The target is a metallopeptidase family protein from Archaea.

Target sequence: MDKEEMLLIINDTILNFKKDIDKPFVMFLHKERFSHYLDMMELKKHLEKTPCFVAEMKGGNIFYYCEEIINNLTKNFSSTEKELFIQGITLHELFHIKNKMHVFTGEEAIFSEKLVEKELKAFYPRQYAILDLVTLAK

Starting binder sequence: MTEEEREIWEEVQSLAMEAIDIIEDSDEDPEEAFQKVEERLLEVLAAKDVDDLERRVEALRELLEEIEEEYGQ

Predicted starting complex, target first:
Amino acid sequence: MDKEEMLLIINDTILNFKKDIDKPFVMFLHKERFSHYLDMMELKKHLEKTPCFVAEMKGGNIFYYCEEIINNLTKNFSSTEKELFIQGITLHELFHIKNKMHVFTGEEAIFSEKLVEKELKAFYPRQYAILDLVTLAK
Amino acid sequence: MTEEEREIWEEVQSLAMEAIDIIEDSDEDPEEAFQKVEERLLEVLAAKDVDDLERRVEALRELLEEIEEEYGQ
Repeated sequence: MDKEEMLLIINDTILNFKKDIDKPFVMFLHKERFSHYLDMMELKKHLEKTPCFVAEMKGGNIFYYCEEIINNLTKNFSSTEKELFIQGITLHELFHIKNKMHVFTGEEAIFSEKLVEKELKAFYPRQYAILDLVTLAK
Repeated sequence: MTEEEREIWEEVQSLAMEAIDIIEDSDEDPEEAFQKVEERLLEVLAAKDVDDLERRVEALRELLEEIEEEYGQ
């Protein structure tokens, strides 16, 4: 799946999310820049399992993706499963924005992740199942 | 978001994605040029009204032209 196909899925997912997201912008980065930005954001916890993150800036939201990480995590997936995965990682960030908890550390980050997991499982069980499958694969 | 704002936003998305593709596909992969694209995006996001937005989007178009000329194939 190329970046243009991913972008269509991402934009559709954002548009259909129940809470309007202010000025969403999508950026695809090479793996090295993506990794560097994760380090700068202090999101080191699950670098190899984090193919997407969001930065809020001046009333807008920038969604950062790494095409290489996404394709590596989904290399054995069907087209439908790849779509569900991209929806899932996008929804994960959308719930963090909705909850206003997308940049935390320590115990707050653990609580935030558990809340998002609960919401994903409840409202988007297909996407949640695919994300959970990737987490279990080693 | 209005339909006009959405159309402008789609253009911004396309311009930035093309610029980053050219930079990352170049032999140099220049960090300075990448940072300029990010700066233009931040300026677009911070636009106060439609006239300001159009001016900032034009600056992004000009940056893409410079990137295409210097790093394009």

Every effect on binding described here comes from a computed assessment of a computed structure, and none from an experiment.

What happens with F34Y, in the binder's second helix, where F34 rests against the target's L29, R33 and Y37? The change is predicted to diminish binding. The model cannot place this design reliably, so any reason is tentative, but the added hydroxyl may be hard to accommodate there.

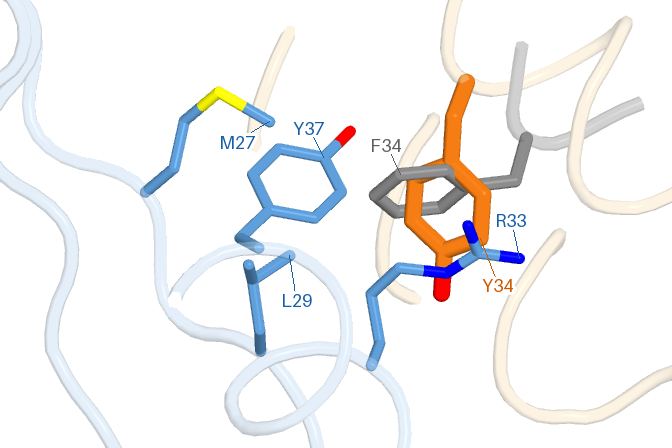
F34Y beside the target's L29, R33 and Y37, with the old side chain in gray, the new one in orange and target residues in blue. Each close-up shows one of several predicted models, with close polar atoms joined by dashes; the text counts only contacts that most of the models share.

How does the binder fare with I20E+P30M+L41F? I20, in the first helix, touches the target's M27, P30 is a loop residue with no steady partner, and L41, in the second helix, meets the target's F25. The modelled interface deteriorates sharply, leaving no trustworthy arrangement. A charge beside nonpolar M27 could be costly, as could a bulkier residue at 41, but these effects cannot be separated.

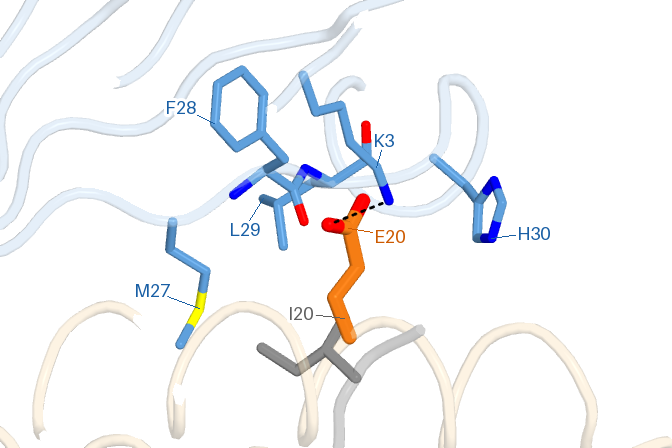
I20E near the target's M27, F28 and L29.

What about M17Q, which replaces a first-helix methionine lying against the target's E4, L7 and F28? This is predicted to boost binding, and the design becomes the running best. Q17 still touches F28 and now hydrogen-bonds to its backbone. Satisfying a polar group on that strand is probably worth more than the lost contacts with E4 and L7.

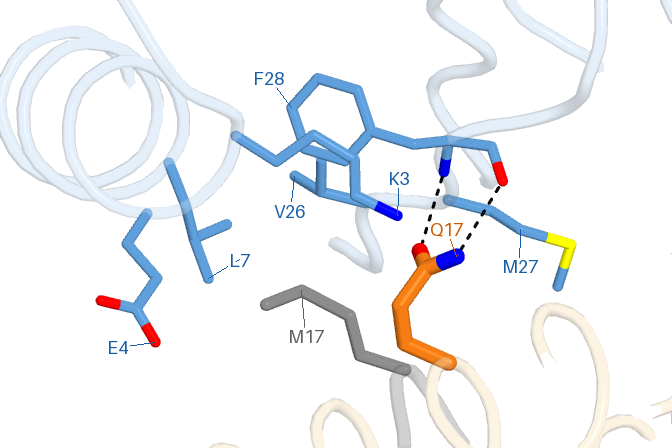
M17Q among the target's E4, L7 and F28.

Where does W9F+D25E+E39Q lead? In the first helix, W9 leans on the target's K23 and D25 hydrogen-bonds to its H30, while E39, in the second, has no regular partner. Predicted binding stays about level, and the changes are set aside. F9 reaches both K23 and F25, E25 only grazes H30, and Q39 remains unengaged. Added packing may offset the lost hydrogen bond.

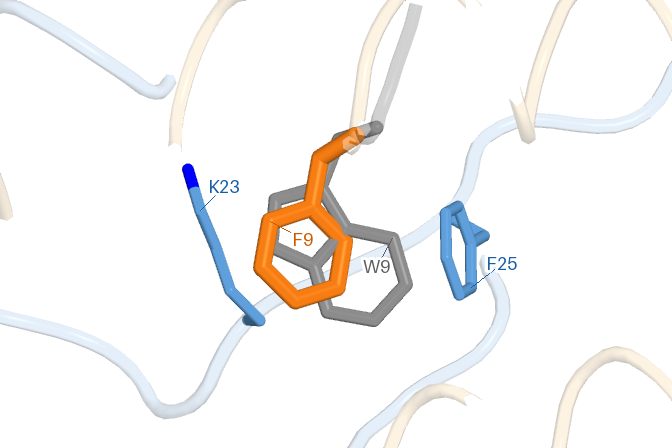
W9F next to the target's K23 and F25.

Suppose F34E puts an acid where the binder's ring meets the target's L29, R33 and Y37: what follows? Predicted binding is greatly diminished, and no dependable placement emerges. A glutamate could in principle pair with R33, but this version of the binder seems to rely on the ring's packing.

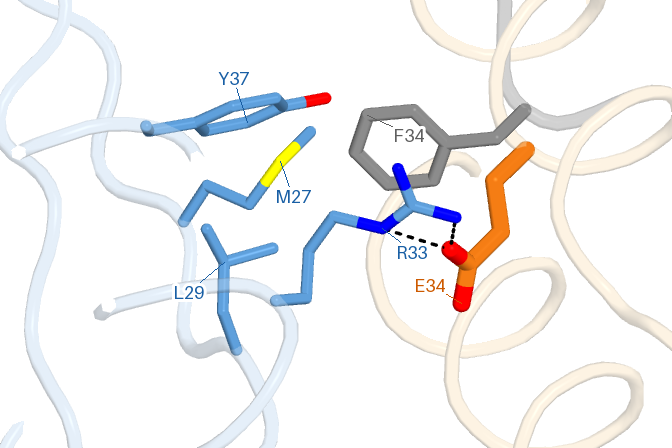
F34E facing the target's L29, R33 and Y37.

What comes of Q13W+E31Q+A47G? Q13, in the first helix, lies along the target's F25 and V26 and hydrogen-bonds to the V26 backbone. E31, in the second, forms a salt bridge with the target's R33, and loop residue A47 brushes its K23. The modelled interface deteriorates severely, with the binder's position left uncertain. Losing the backbone bond or the charge pair could explain it, though no change is tested alone.

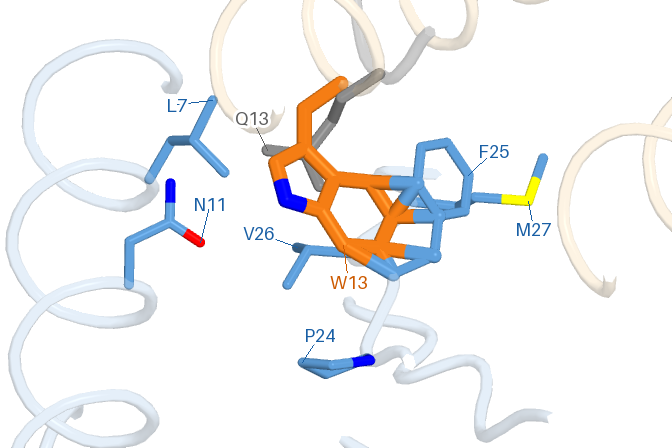
Q13W near the target's L7, F25 and V26.

And V12Y+Q17L+L45W? The binder's V12 contacts the target's F25, Q17 bonds to the F28 backbone, and L45, in the second helix, touches K23 and bonds to it through its own backbone. Together the changes are predicted to diminish binding substantially, and the new contacts cannot be read with confidence. Leucine cannot make glutamine's side-chain hydrogen bond, and the large rings may crowd the surface, so several causes are plausible.

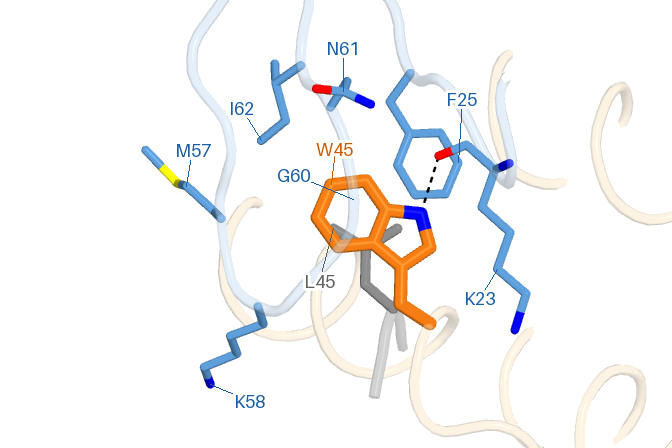
L45W beside the target's K23, F25 and I62.

What does E24D do? The binder's E24, in the first helix, touches the target's L29, H30 and R33, hydrogen-bonding to the H30 backbone and pairing with the charge of R33. The modelled interface deteriorates. D24 still bonds to H30 and keeps the salt bridge, but no longer reaches L29, which suggests that side-chain length matters here.

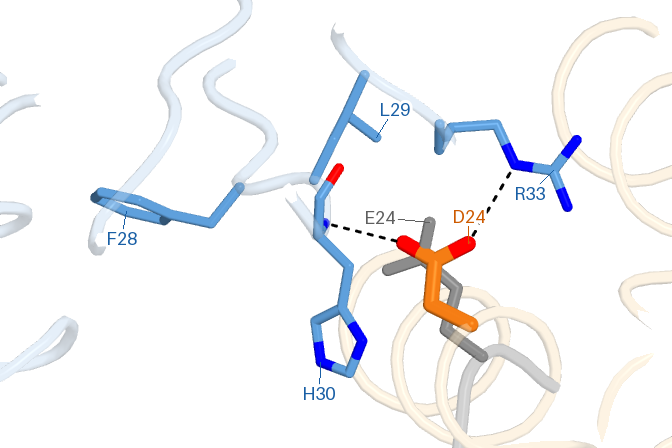
E24D with the target's L29, H30 and R33.

Now take W9F+A16G+E24Q, all in the first helix: how does it compare? W9 sits against the target's K23, A16 against F25, and E24 against L29, H30 and R33. This design is predicted to boost binding greatly, and all its changes pass into the running best.

F9 settles against the target's P24 and F25, and G16 lightly touches M27. Q24 gives up the salt bridge but hydrogen-bonds to the backbones of both F28 and H30. Elsewhere, the binder's F34 gains the target's Y64, L41 gains M27, and D29 makes a backbone hydrogen bond with R33, while L45 loses its bond to K23. An amide can donate as well as accept hydrogen bonds, and glycine may let the helix sit closer, but the credit belongs to the set.

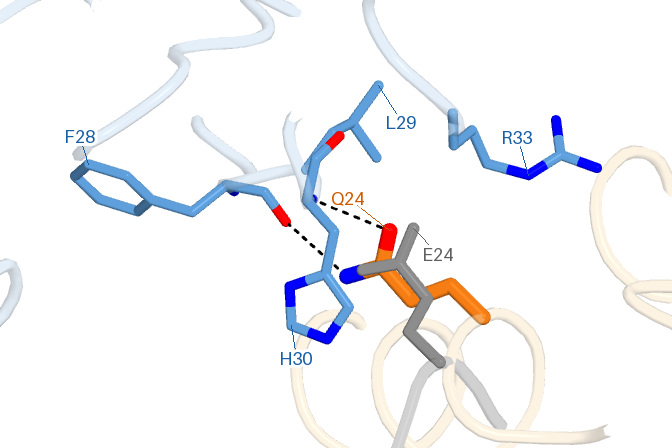
E24Q alongside the target's F28, L29, H30 and R33.

What is the effect of D25P, at a first-helix position that hydrogen-bonds to the target's H30? The modelled interface deteriorates markedly. P25 touches H30 without bonding to it. Contacts shift widely: the binder's R6 pairs with the target's D12, but F34 loses Y64, L41 loses I62, and D29 loses its backbone bond with R33. Proline lacks a backbone NH and may distort the end of the helix, displacing the binder.

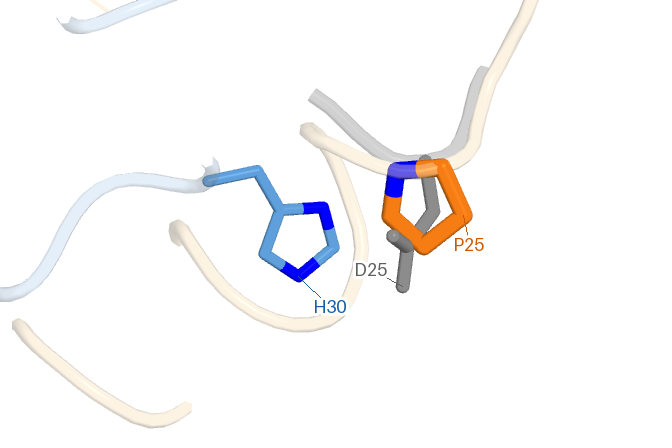
D25P next to the target's H30.

How about Q17E, which turns the amide bonded to the target's F28 backbone into an acid of similar shape? It is predicted to diminish binding. E17 merely skims L7, F25 and F28, the hydrogen bond is gone, and the binder's F9 slips off F25. A likely explanation is that the backbone needs a donor, which a charged glutamate cannot supply.

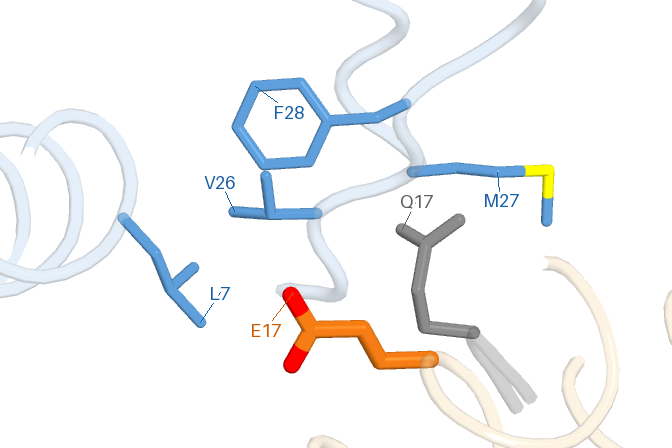
Q17E near the target's L7, V26 and F28.

What results from V12A, trimming a first-helix side chain that rests on the target's F25? The modelled interface improves, making this the running best. A12 keeps the F25 contact, and far along the interface the binder's E31 gains a hydrogen bond to the target's H36. The smaller residue may allow a better seating of the whole binder.

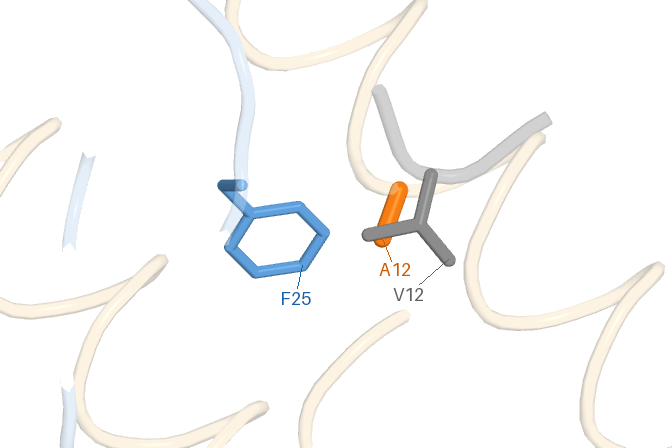
V12A against the target's F25.

How does V44A play out, where a second-helix valine also touches the target's F25? Predicted binding is essentially unchanged, so V44 stays. A44 maintains the contact, and the binder's L45 picks up the target's N61. Either small nonpolar residue apparently serves here.

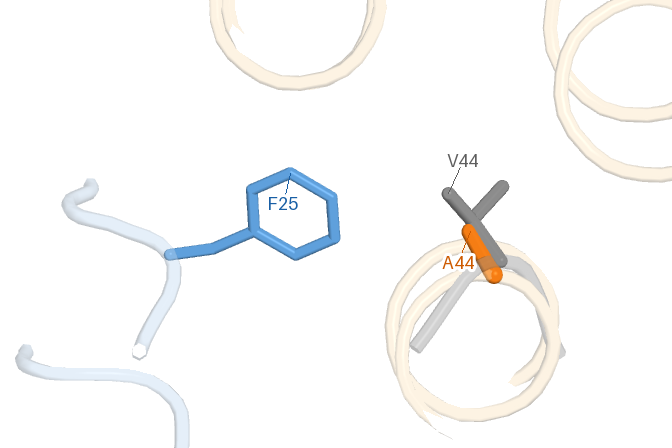
V44A beside the target's F25.

What if I20L rearranges the branching of the binder side chain that meets the target's M27? The modelled interface holds steady, and the running best keeps I20. Leucine touches M27 too, suggesting that this spot accepts either shape of hydrophobic residue.

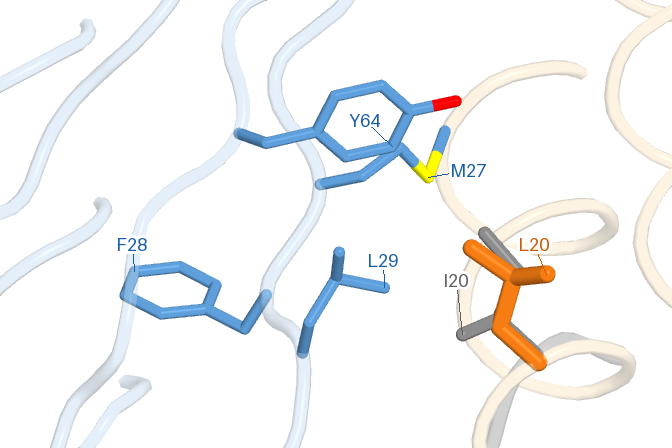
I20L near the target's M27, L29 and Y64.

What does P30L bring, in the loop between the binder's helices, where proline only brushes the target's R33? There is no appreciable shift in predicted binding, and the change is not kept. L30 is just as peripheral. The binder's D29 loses its bonds to R33 and E31 its bond to H36, so those links may be dispensable.

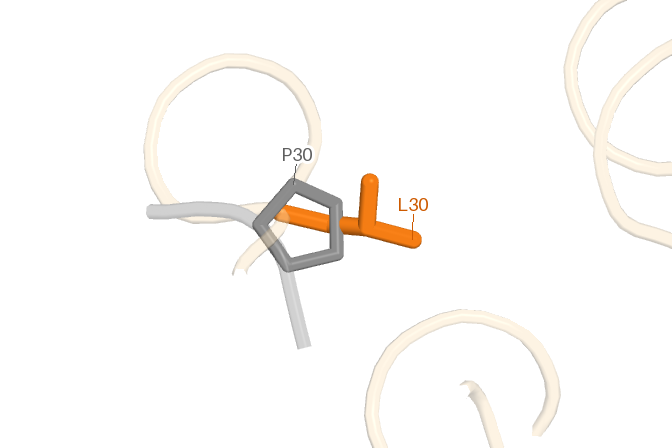
P30L, with no target residue close enough to be drawn.

What happens with E10D+I20L+F34E? The binder's E10, in the first helix, has no steady partner, I20 meets the target's M27, and F34 lies among L29, R33, Y37 and Y64. The modelled interface comes out about as good as the running best, which remains in place. D10 makes no steady contact and L20 retains M27. E34 forms a salt bridge with R33 and a hydrogen bond with Y37, while the binder's D29 and E38 lose their bonds to those same residues.

F34E alone was very damaging in an earlier binder. The changes adopted since may anchor the helices well enough to tolerate it, although a contribution from E10D or I20L cannot be excluded.

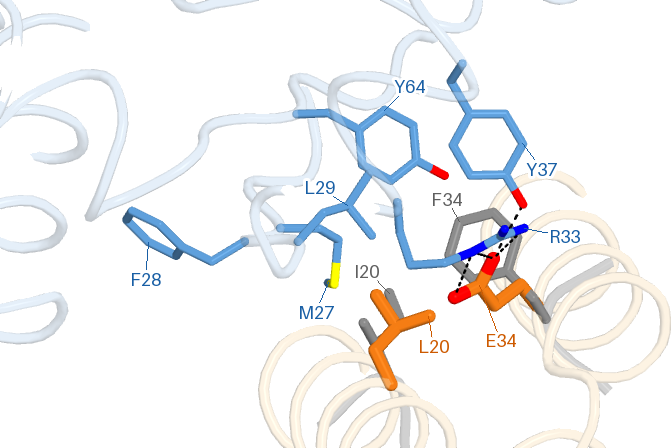
F34E and I20L near the target's M27, L29, R33, Y37 and Y64.

The best design overall carries W9F+V12A+A16G+M17Q+E24Q. Its interface is modelled with confidence, and it is predicted to bind far better than the starting binder.

Final binder sequence: MTEEEREIFEEAQSLGQEAIDIIQDSDEDPEEAFQKVEERLLEVLAAKDVDDLERRVEALRELLEEIEEEYGQ

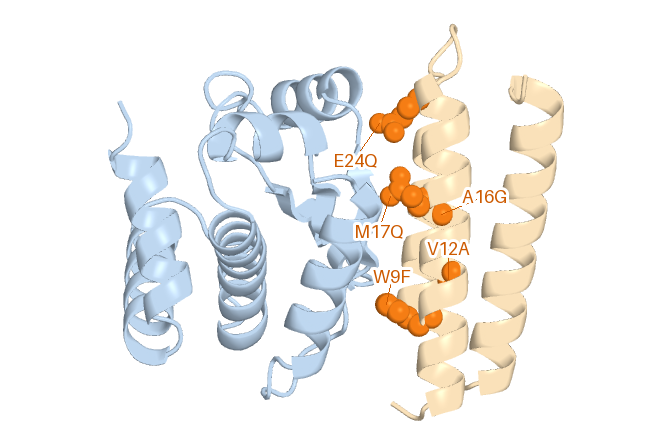
The whole final complex, with the target in pale blue, the binder in pale orange and the side chains that differ from the start as orange spheres.

So what does this target want from a binder? The predictions favor a helix that offers amides to the backbone running from the target's V26 to H30. The binder's Q13 bonds to V26, Q17 to F28 and Q24 to H30. The evidence is clearest at 17, where glutamine outperforms both methionine and glutamate. Q24 has support as part of a group, and Q13 mainly from its contacts.

Around these bonds, the predictions favor compact nonpolar packing over the target's F25, M27, M57 and I62, supplied by the binder's F9, A12, I20, L41, L42, V44 and L45. Alanine is preferred to valine at 12, glycine at 16 belongs to the best combination, and 20 and 44 accept conservative substitutions. By the target's R33, Y37 and Y64, phenylalanine is the safest choice at 34, with glutamate tolerated only in a later combination. The binder's D29, E31 and E38 add polar contacts there, some of them apparently replaceable.

The predictions argue against proline at 25, glutamate at 17, a shortened acid at 24 and tyrosine at 34. Larger aromatic residues at 12, 13, 41 and 45, and a charge at 20, also call for caution, although each appears only alongside other changes in designs whose predicted binding falls steeply.